Student: The target is a polymerase nucleotidyl transferase domain-containing protein from Alphaproteobacteria: MEKDAVIAKLREHEGELRAAGVQALSLFGSVARGDANEQSDVDVVVQLDDDVMGRGFDYFGSLAALKEKLEFILGKPVDIVSEPIHKPRLAKEIAKDRTLAF

The starting nanobody, numbered sequentially, is: EVQLVESGGGLVQPGGSLRLSCAASGFTFSDYLIAWYRQAPGKGRELVAGIDEDGTTEYADSVKGRFTISRDNAKNTLYLQMNSLRPEDTAVYYCAAFTLSGEHTGILKDYWGQGTLVTVSS

Here is the predicted structure of the unmutated complex.
Amino acid sequence: MEKDAVIAKLREHEGELRAAGVQALSLFGSVARGDANEQSDVDVVVQLDDDVMGRGFDYFGSLAALKEKLEFILGKPVDIVSEPIHKPRLAKEIAKDRTLAF
Amino acid sequence: EVQLVESGGGLVQPGGSLRLSCAASGFTFSDYLIAWYRQAPGKGRELVAGIDEDGTTEYADSVKGRFTISRDNAKNTLYLQMNSLRPEDTAVYYCAAFTLSGEHTGILKDYWGQGTLVTVSS
Repeated sequence: MEKDAVIAKLREHEGELRAAGVQALSLFGSVARGDANEQSDVDVVVQLDDDVMGRGFDYFGSLAALKEKLEFILGKPVDIVSEPIHKPRLAKEIAKDRTLAF
Repeated sequence: EVQLVESGGGLVQPGGSLRLSCAASGFTFSDYLIAWYRQAPGKGRELVAGIDEDGTTEYADSVKGRFTISRDNAKNTLYLQMNSLRPEDTAVYYCAAFTLSGEHTGILKDYWGQGTLVTVSS
């Protein structure tokens, strides 16, 4: 799925995603670079509302549910990273490629 | 290949007990946060109990005092002892394992079993 198609799909579901706790969503990785193929995962970085997501094991469960929702919307496997990004190398890699969806 | 396989579900009367097991393979079990979640028909999946790599536990308020989570890292197995069962405990119970891979990638890694049905009814 091409970058613009992914962004359009995500924007189509923006209201649902914001209700699920997403304050901002960006693409990174091969889709954001434009070199994805049909076997590529969609890599996303999200800024999340902590009040909606919860803490501890509730947070992990909510994040997994959000990942599943994104996979359903896009019809492809999704890798999800939440902000703040604690790994400096990952943060630098994401910053190179990231493309805001909303 | 990562696998989580739940067992021990069944039909039980209110006030009864069940013990769920989750057998894990394909990953370093002791390095993961492991939890039981449940999903009743038409409802969202909710946390029941979790246990971290240090043995620290967390319980949903609705099950505190009735359910006990434990892990046996030597057997790669997670347990849930459910006592004083109520009809509202009826759900499919899922074993889940989590890590952010945070020290290496920061990407969520989540593994889920297929679920085991618990029905609490007369």

Tutor: All structures here are predicted, and every judgment of binding is computed from them rather than measured.

Student: What does F98->Y/T105->I/L108->F/D110->P do in the nanobody's CDR3?

Tutor: It makes a far poorer predicted binder. Beforehand, F98 and L108 lie against the target's F60, T105 grazes its K87 and L90, and D110 forms a salt bridge with its K67. The mutant cannot be placed reliably, and no single mutation can take the blame.

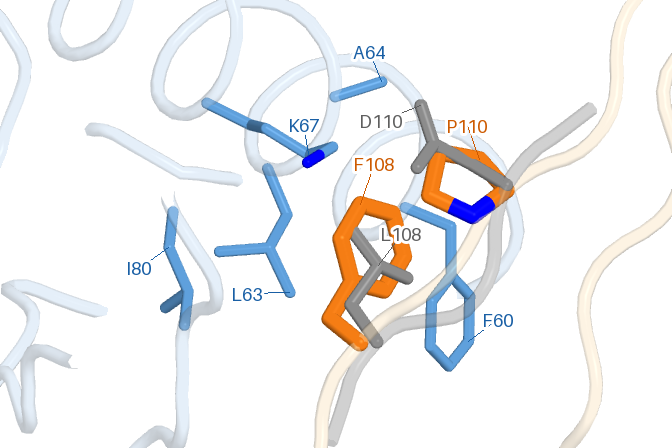
L108->F/D110->P near target F60, L63, A64, K67 and I80, with old side chains gray, new ones orange and target residues blue. These views use one predicted model apiece and draw its polar contacts as dashes; the discussion ignores those that don't recur across predictions.

Student: And D110->S alone?

Tutor: This is also a far poorer predicted binder, with no dependable binding position. Aspartate rests on the target's A64 and pairs with its K67. Serine is uncharged, which suggests that the charge pairing matters.

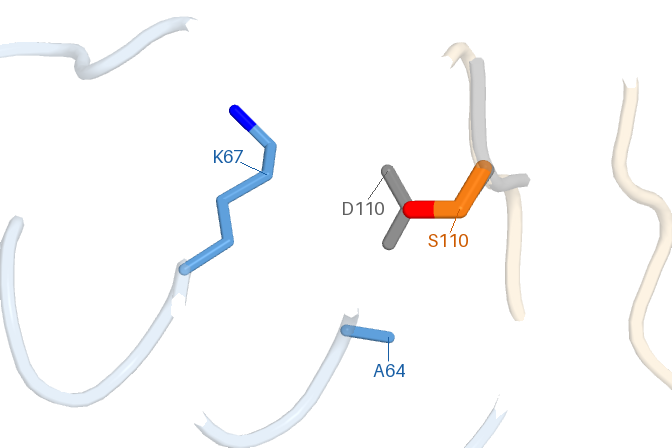
D110->S beside target A64 and K67.

Student: What about L108->F by itself?

Tutor: That gives a better predicted binder, which becomes the parent sequence. Phenylalanine keeps leucine's packing against target L63 and A64 and its backbone hydrogen bond with I80, though not its packing on F60 and I80. Next door, the binder's K109 gains a salt bridge with target D79, so the ring may seat the loop more favorably.

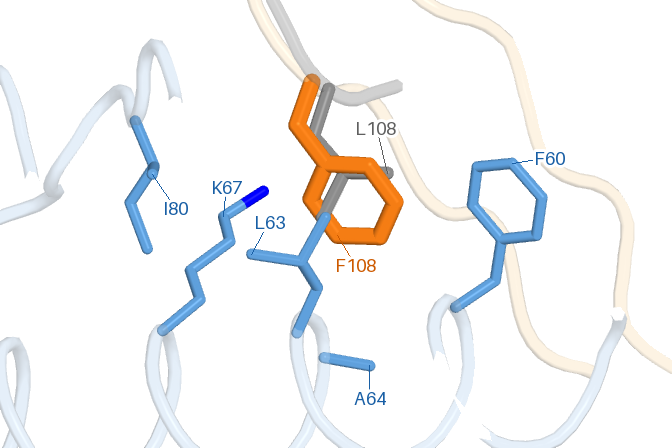
L108->F among target F60, L63, A64, K67 and I80.

Student: How does G50->I in CDR2 fare?

Tutor: Predicted binding is about the same, so G50 stays. Either residue only brushes the target's F57. The binder's L33, A35 and Y37 lose contacts with F57, while its A60 gains one and its Y37 and L47 reach target D58. These shifts may cancel out.

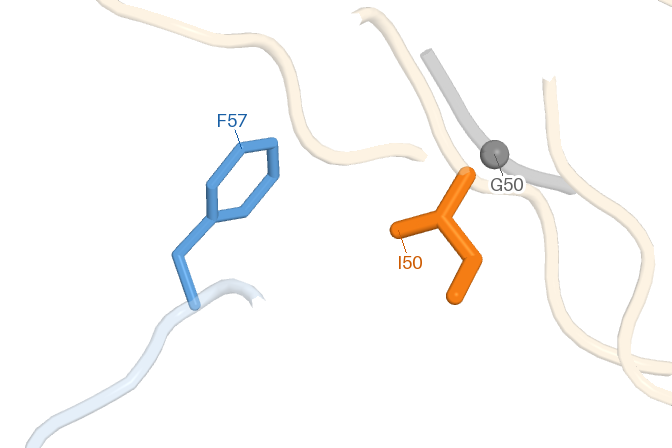
G50->I beside target F57.

Student: And L33->E/A35->D/G106->D/D110->Y?

Tutor: The mutant is a much poorer predicted binder and has no reliable placement. In CDR1, L33 and A35 normally cover the target's F57, a nonpolar ring that probably suits acids badly. But the mutant also gives up D110 and adds an acid at 106, so the causes are entangled.

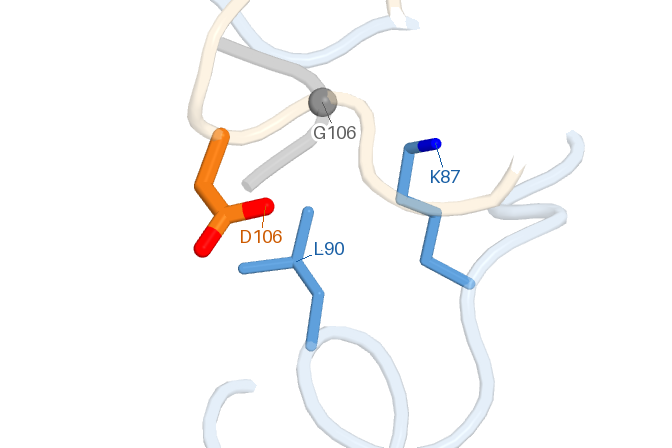
G106->D near target K87 and L90, with the mutant laid onto the parent's pose.

Student: What comes of D52->N/S101->G/H104->Y/T105->G?

Tutor: A better predicted binder, and all four mutations join the parent sequence. In CDR3, H104 only skims the target's K87, whereas Y104 lies against its helical R89, L90 and E93. Positions 52 and 105 still touch only lightly, and 101 has no lasting contact. The larger ring plausibly helps, though this mutant does not isolate it.

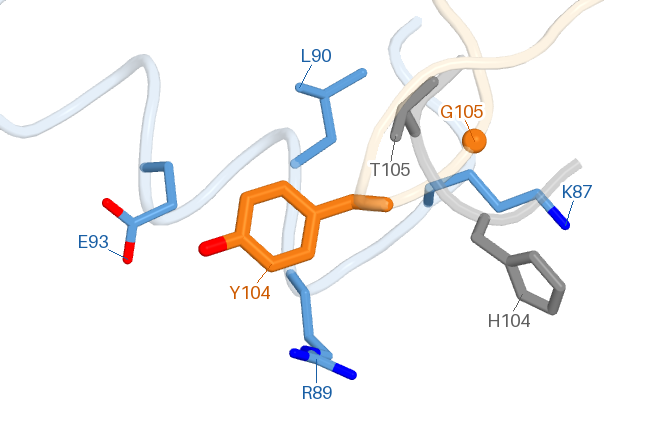
H104->Y/T105->G near target K87, R89, L90 and E93.

Student: How about Y104->H/I107->T/F108->L/D110->Y?

Tutor: It is a far poorer predicted binder, whose contacts are too uncertain to read. It removes the Y104 and F108 side chains, changes the isoleucine resting on target D79 and takes away the acid paired with target K67. Any of these could contribute.

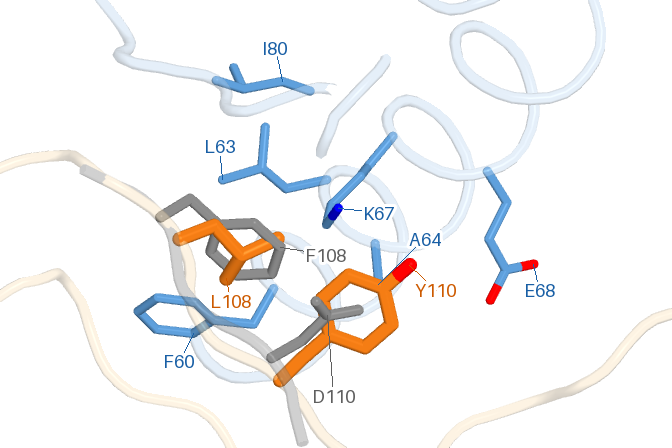
F108->L/D110->Y near target F60, L63, A64, K67, E68 and I80.

Student: What if G105->T restores just the threonine?

Tutor: The result is a poorer predicted binder. Neither residue touches the target much, but with threonine the neighboring Y104 loses its packing on target R89, L90 and E93. Glycine may allow a backbone shape that brings the tyrosine into place.

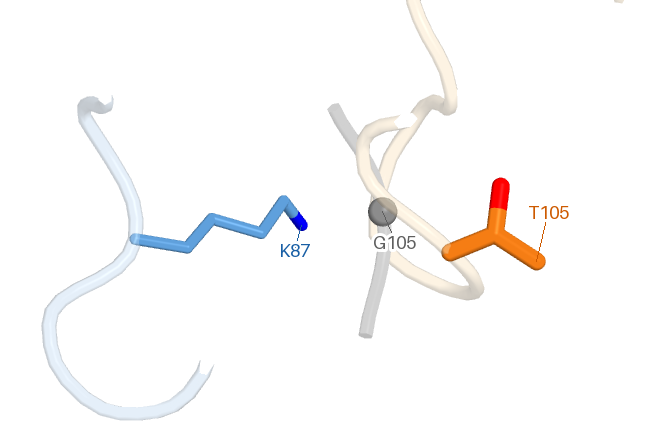
G105->T beside target K87.

Student: And G106->L, one position along?

Tutor: That too is a poorer predicted binder. Leucine packs against target V81 and L90, which glycine only grazes, but the binder's Y104 loses target R89 and its F108 loses target K67. The added bulk seems to disturb the loop on either side.

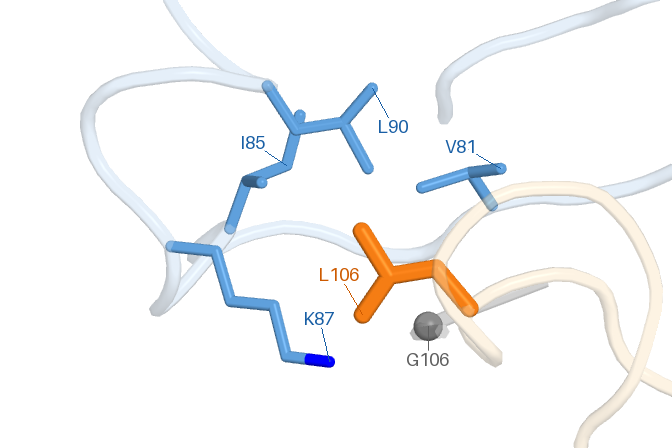
G106->L among target V81, I85, K87 and L90.

Student: What happens with L33->Q/L100->F?

Tutor: This pair makes a better predicted binder and is carried forward. In the parent, L100 has no stable contact, while F100 reaches the target's F60 and L63, a nonpolar helical patch suited to an aromatic ring. Q33 keeps leucine's contacts with target F57 and F60, and the binder's F108 loses those with F60 and K67. F100 may explain the gain, but neither mutation appears alone.

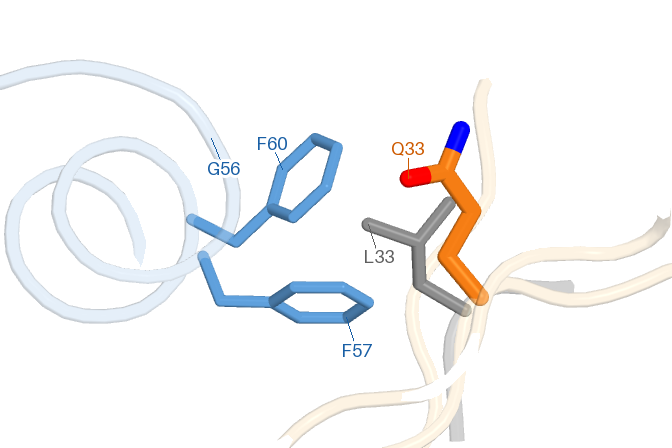
L33->Q near target G56, F57 and F60.

Student: What does F108->L do in this parent sequence?

Tutor: It yields a poorer predicted binder. Leucine retains the packing on target L63 and A64 and the backbone bond with I80, and even adds packing on I80. The contacts do not explain the result, but it agrees with the earlier preference for phenylalanine.

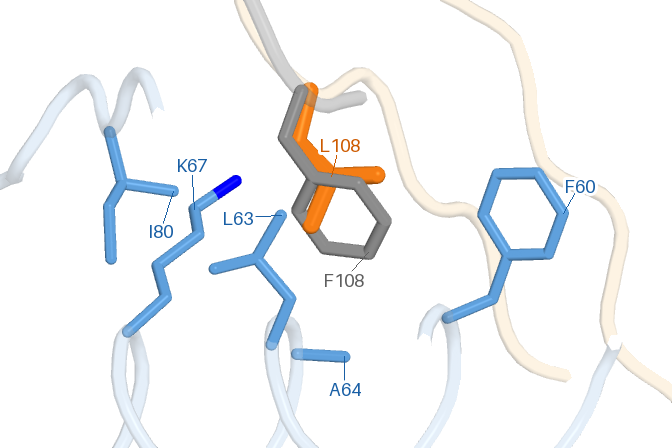
F108->L among target F60, L63, A64, K67 and I80.

Student: And G105->S?

Tutor: Serine makes it a poorer predicted binder. Like glycine, it only skims target K87 and L90, and the binder's F108 regains target F60, so no lost contact accounts for this. With threonine also disfavored, glycine's backbone freedom is a reasonable explanation.

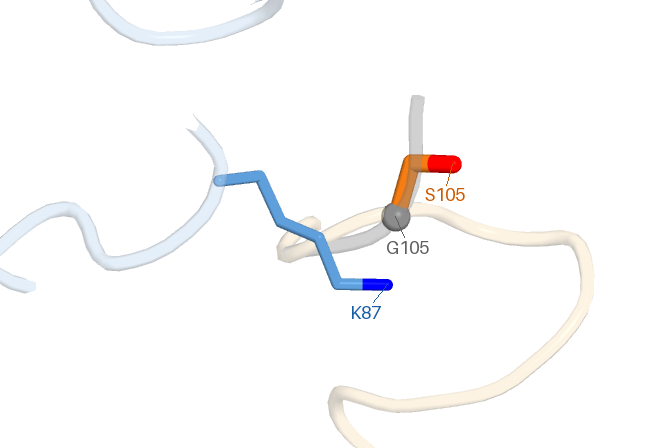
G105->S beside target K87.

Student: How does G50->V/N52->F/F100->V/K109->E compare?

Tutor: It is a poorer predicted binder. V50 and F52 both sit against the target's F57, but the binder's Q33, A35 and Y37 lose contacts there. V100 keeps target F60 without reaching L63, and E109 cannot form lysine's salt bridge with target D79. The cost could come from any of these sites.

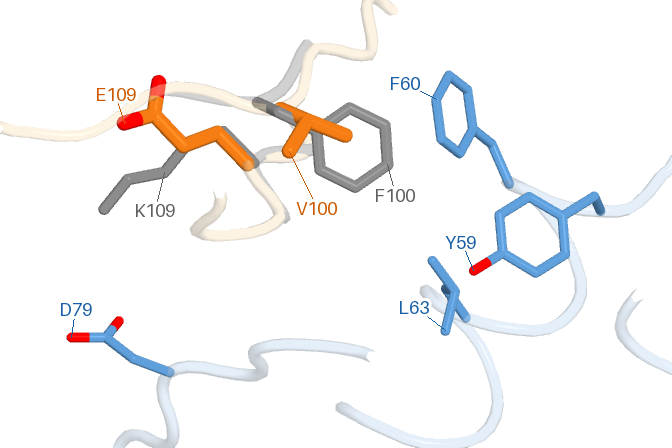
F100->V/K109->E near target Y59, F60, L63 and D79.

Student: What about E58->V in CDR2?

Tutor: A poorer predicted binder results. The binder's E58 lies near the target's D58, so removing its charge might look helpful. Yet glutamate also hydrogen bonds to the backbone of target F57, while valine keeps only the packing on that residue. The bond appears to outweigh any repulsion.

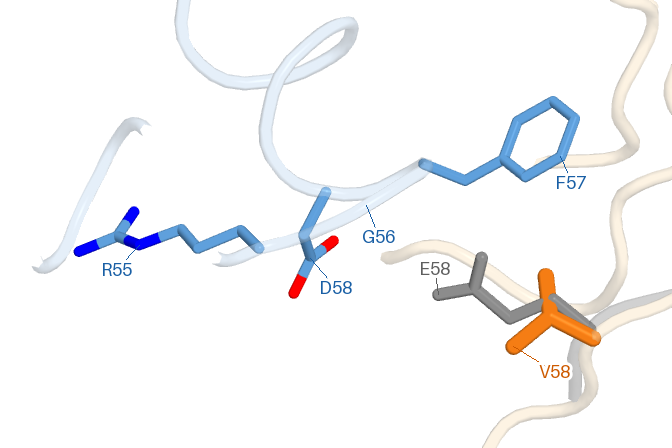
E58->V near target R55, G56, F57 and D58.

Student: And N52->W/E58->N/G106->D/D110->W?

Tutor: This mutant is a far poorer predicted binder, without a trustworthy arrangement on the target. It replaces N52 and E58, both against target F57, puts an acid at 106 and removes the charge partner of target K67. That last loss might suffice, judging from D110->S.

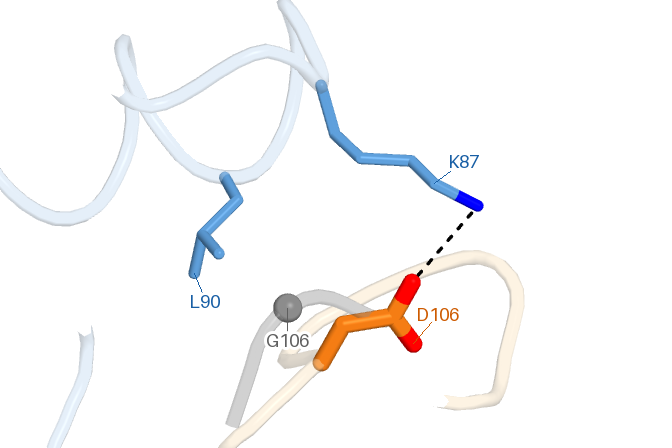
G106->D near target K87 and L90.

Student: What does Q33->G/N52->S/F98->R/D110->G give?

Tutor: Again a much poorer predicted binder, with no clear placement. Q33, N52 and F98 all meet the target's F57 in the parent. Shrinking two and charging the third probably suits that ring badly, though the loss of D110 obscures their share.

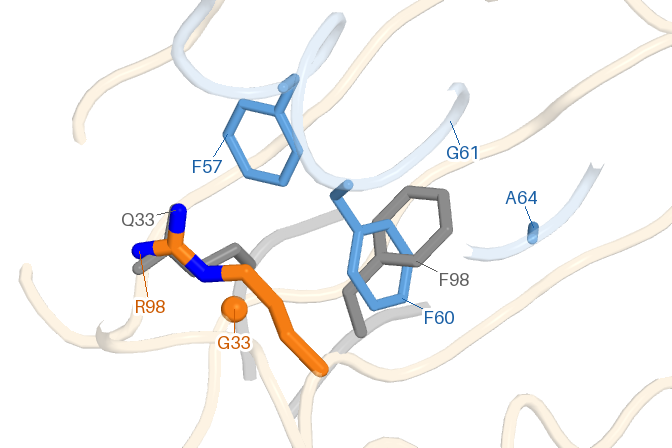
F98->R/Q33->G near target F57, F60, G61 and A64.

Student: And N52->R/F98->I/F100->I/F108->N?

Tutor: It comes out a far poorer predicted binder, and its position on the target is unresolved. The three CDR3 phenylalanines together cover target F57, F60, L63 and A64. Their removal is a plausible cause, although R52 may contribute. Keeping D110 is evidently not enough.

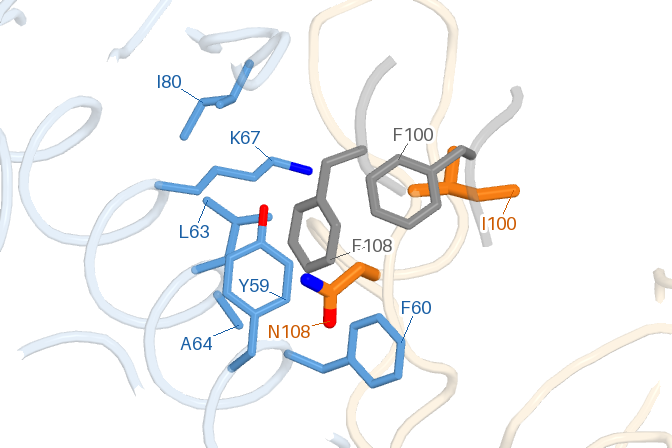
F108->N/F100->I near target Y59, F60, L63, A64, K67 and I80, with the mutant laid onto the parent's pose.

Student: How about Q33->L/D110->A?

Tutor: That is a far poorer predicted binder. L33 contacts target F57 and F60 just as glutamine does, but A110 loses the salt bridge with target K67 and hardly reaches A64. Together with D110->S, this points to the missing aspartate as the likelier cause.

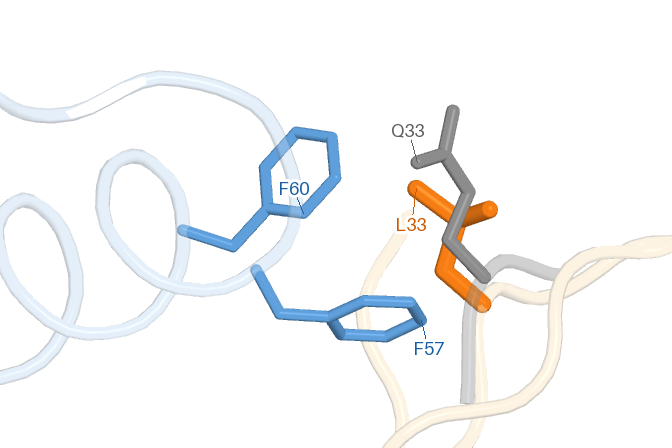
Q33->L beside target F57 and F60.

Student: What does G106->N do?

Tutor: It makes a much poorer predicted binder. Glycine lies lightly along target I80, V81, K87 and L90, while asparagine packs against L90. That does not explain so large a drop, but as leucine is also disfavored, the loop may need glycine's small size or flexibility.

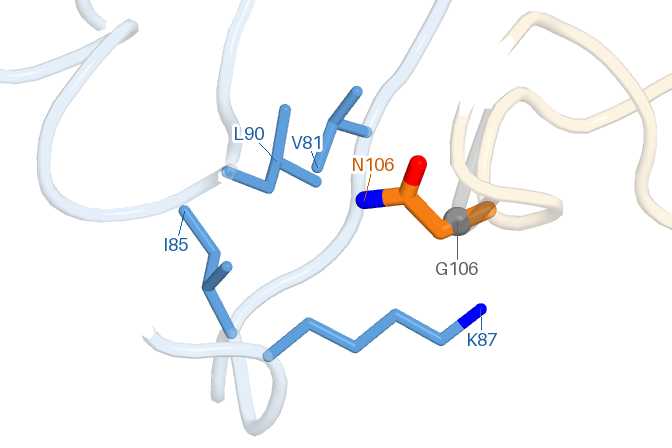
G106->N among target V81, I85, K87 and L90.

Student: Which sequence is best overall?

Tutor: The one carrying L33->Q/D52->N/L100->F/S101->G/H104->Y/T105->G/L108->F. It is a far better predicted binder than the start, with a confidently modelled interface: EVQLVESGGGLVQPGGSLRLSCAASGFTFSDYQIAWYRQAPGKGRELVAGINEDGTTEYADSVKGRFTISRDNAKNTLYLQMNSLRPEDTAVYYCAAFTFGGEYGGIFKDYWGQGTLVTVSS

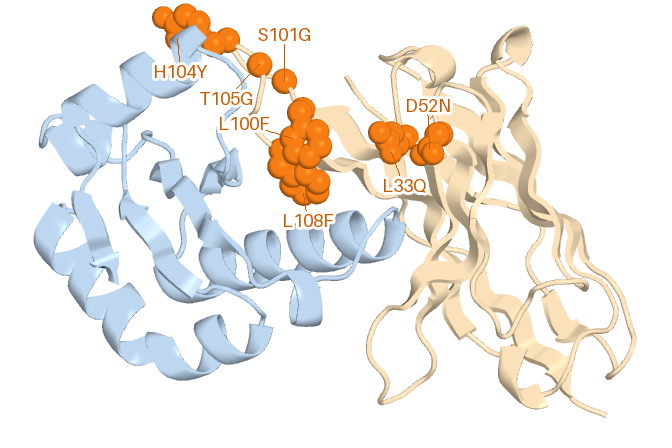
The whole final complex, with the target pale blue, the binder pale orange and side chains that differ from the start as orange spheres.

Student: So what does this target want from a binder?

Tutor: The predictions favor broad cover of its nonpolar helical face. The binder's Q33, A35, L47, N52 and F98 surround target F57, while Y37 and E58 hydrogen bond to that residue's backbone. In CDR3, aromatic side chains are favored: F98, F100 and F108 span target F60, L63 and A64, and Y104 meets target R89, L90 and E93. Among these rings, F108 has the most direct support, and its backbone also bonds to target I80.

Around that patch, the predictions favor complementary charges, above all the binder's D110 against target K67, accompanied by K109 against target D79 and the framework's R45 against target E68. They also favor glycine at binder positions 105 and 106. They argue against adding side chains there, removing the acid at 110, stripping out the CDR3 rings or trading E58's hydrogen bond for packing alone.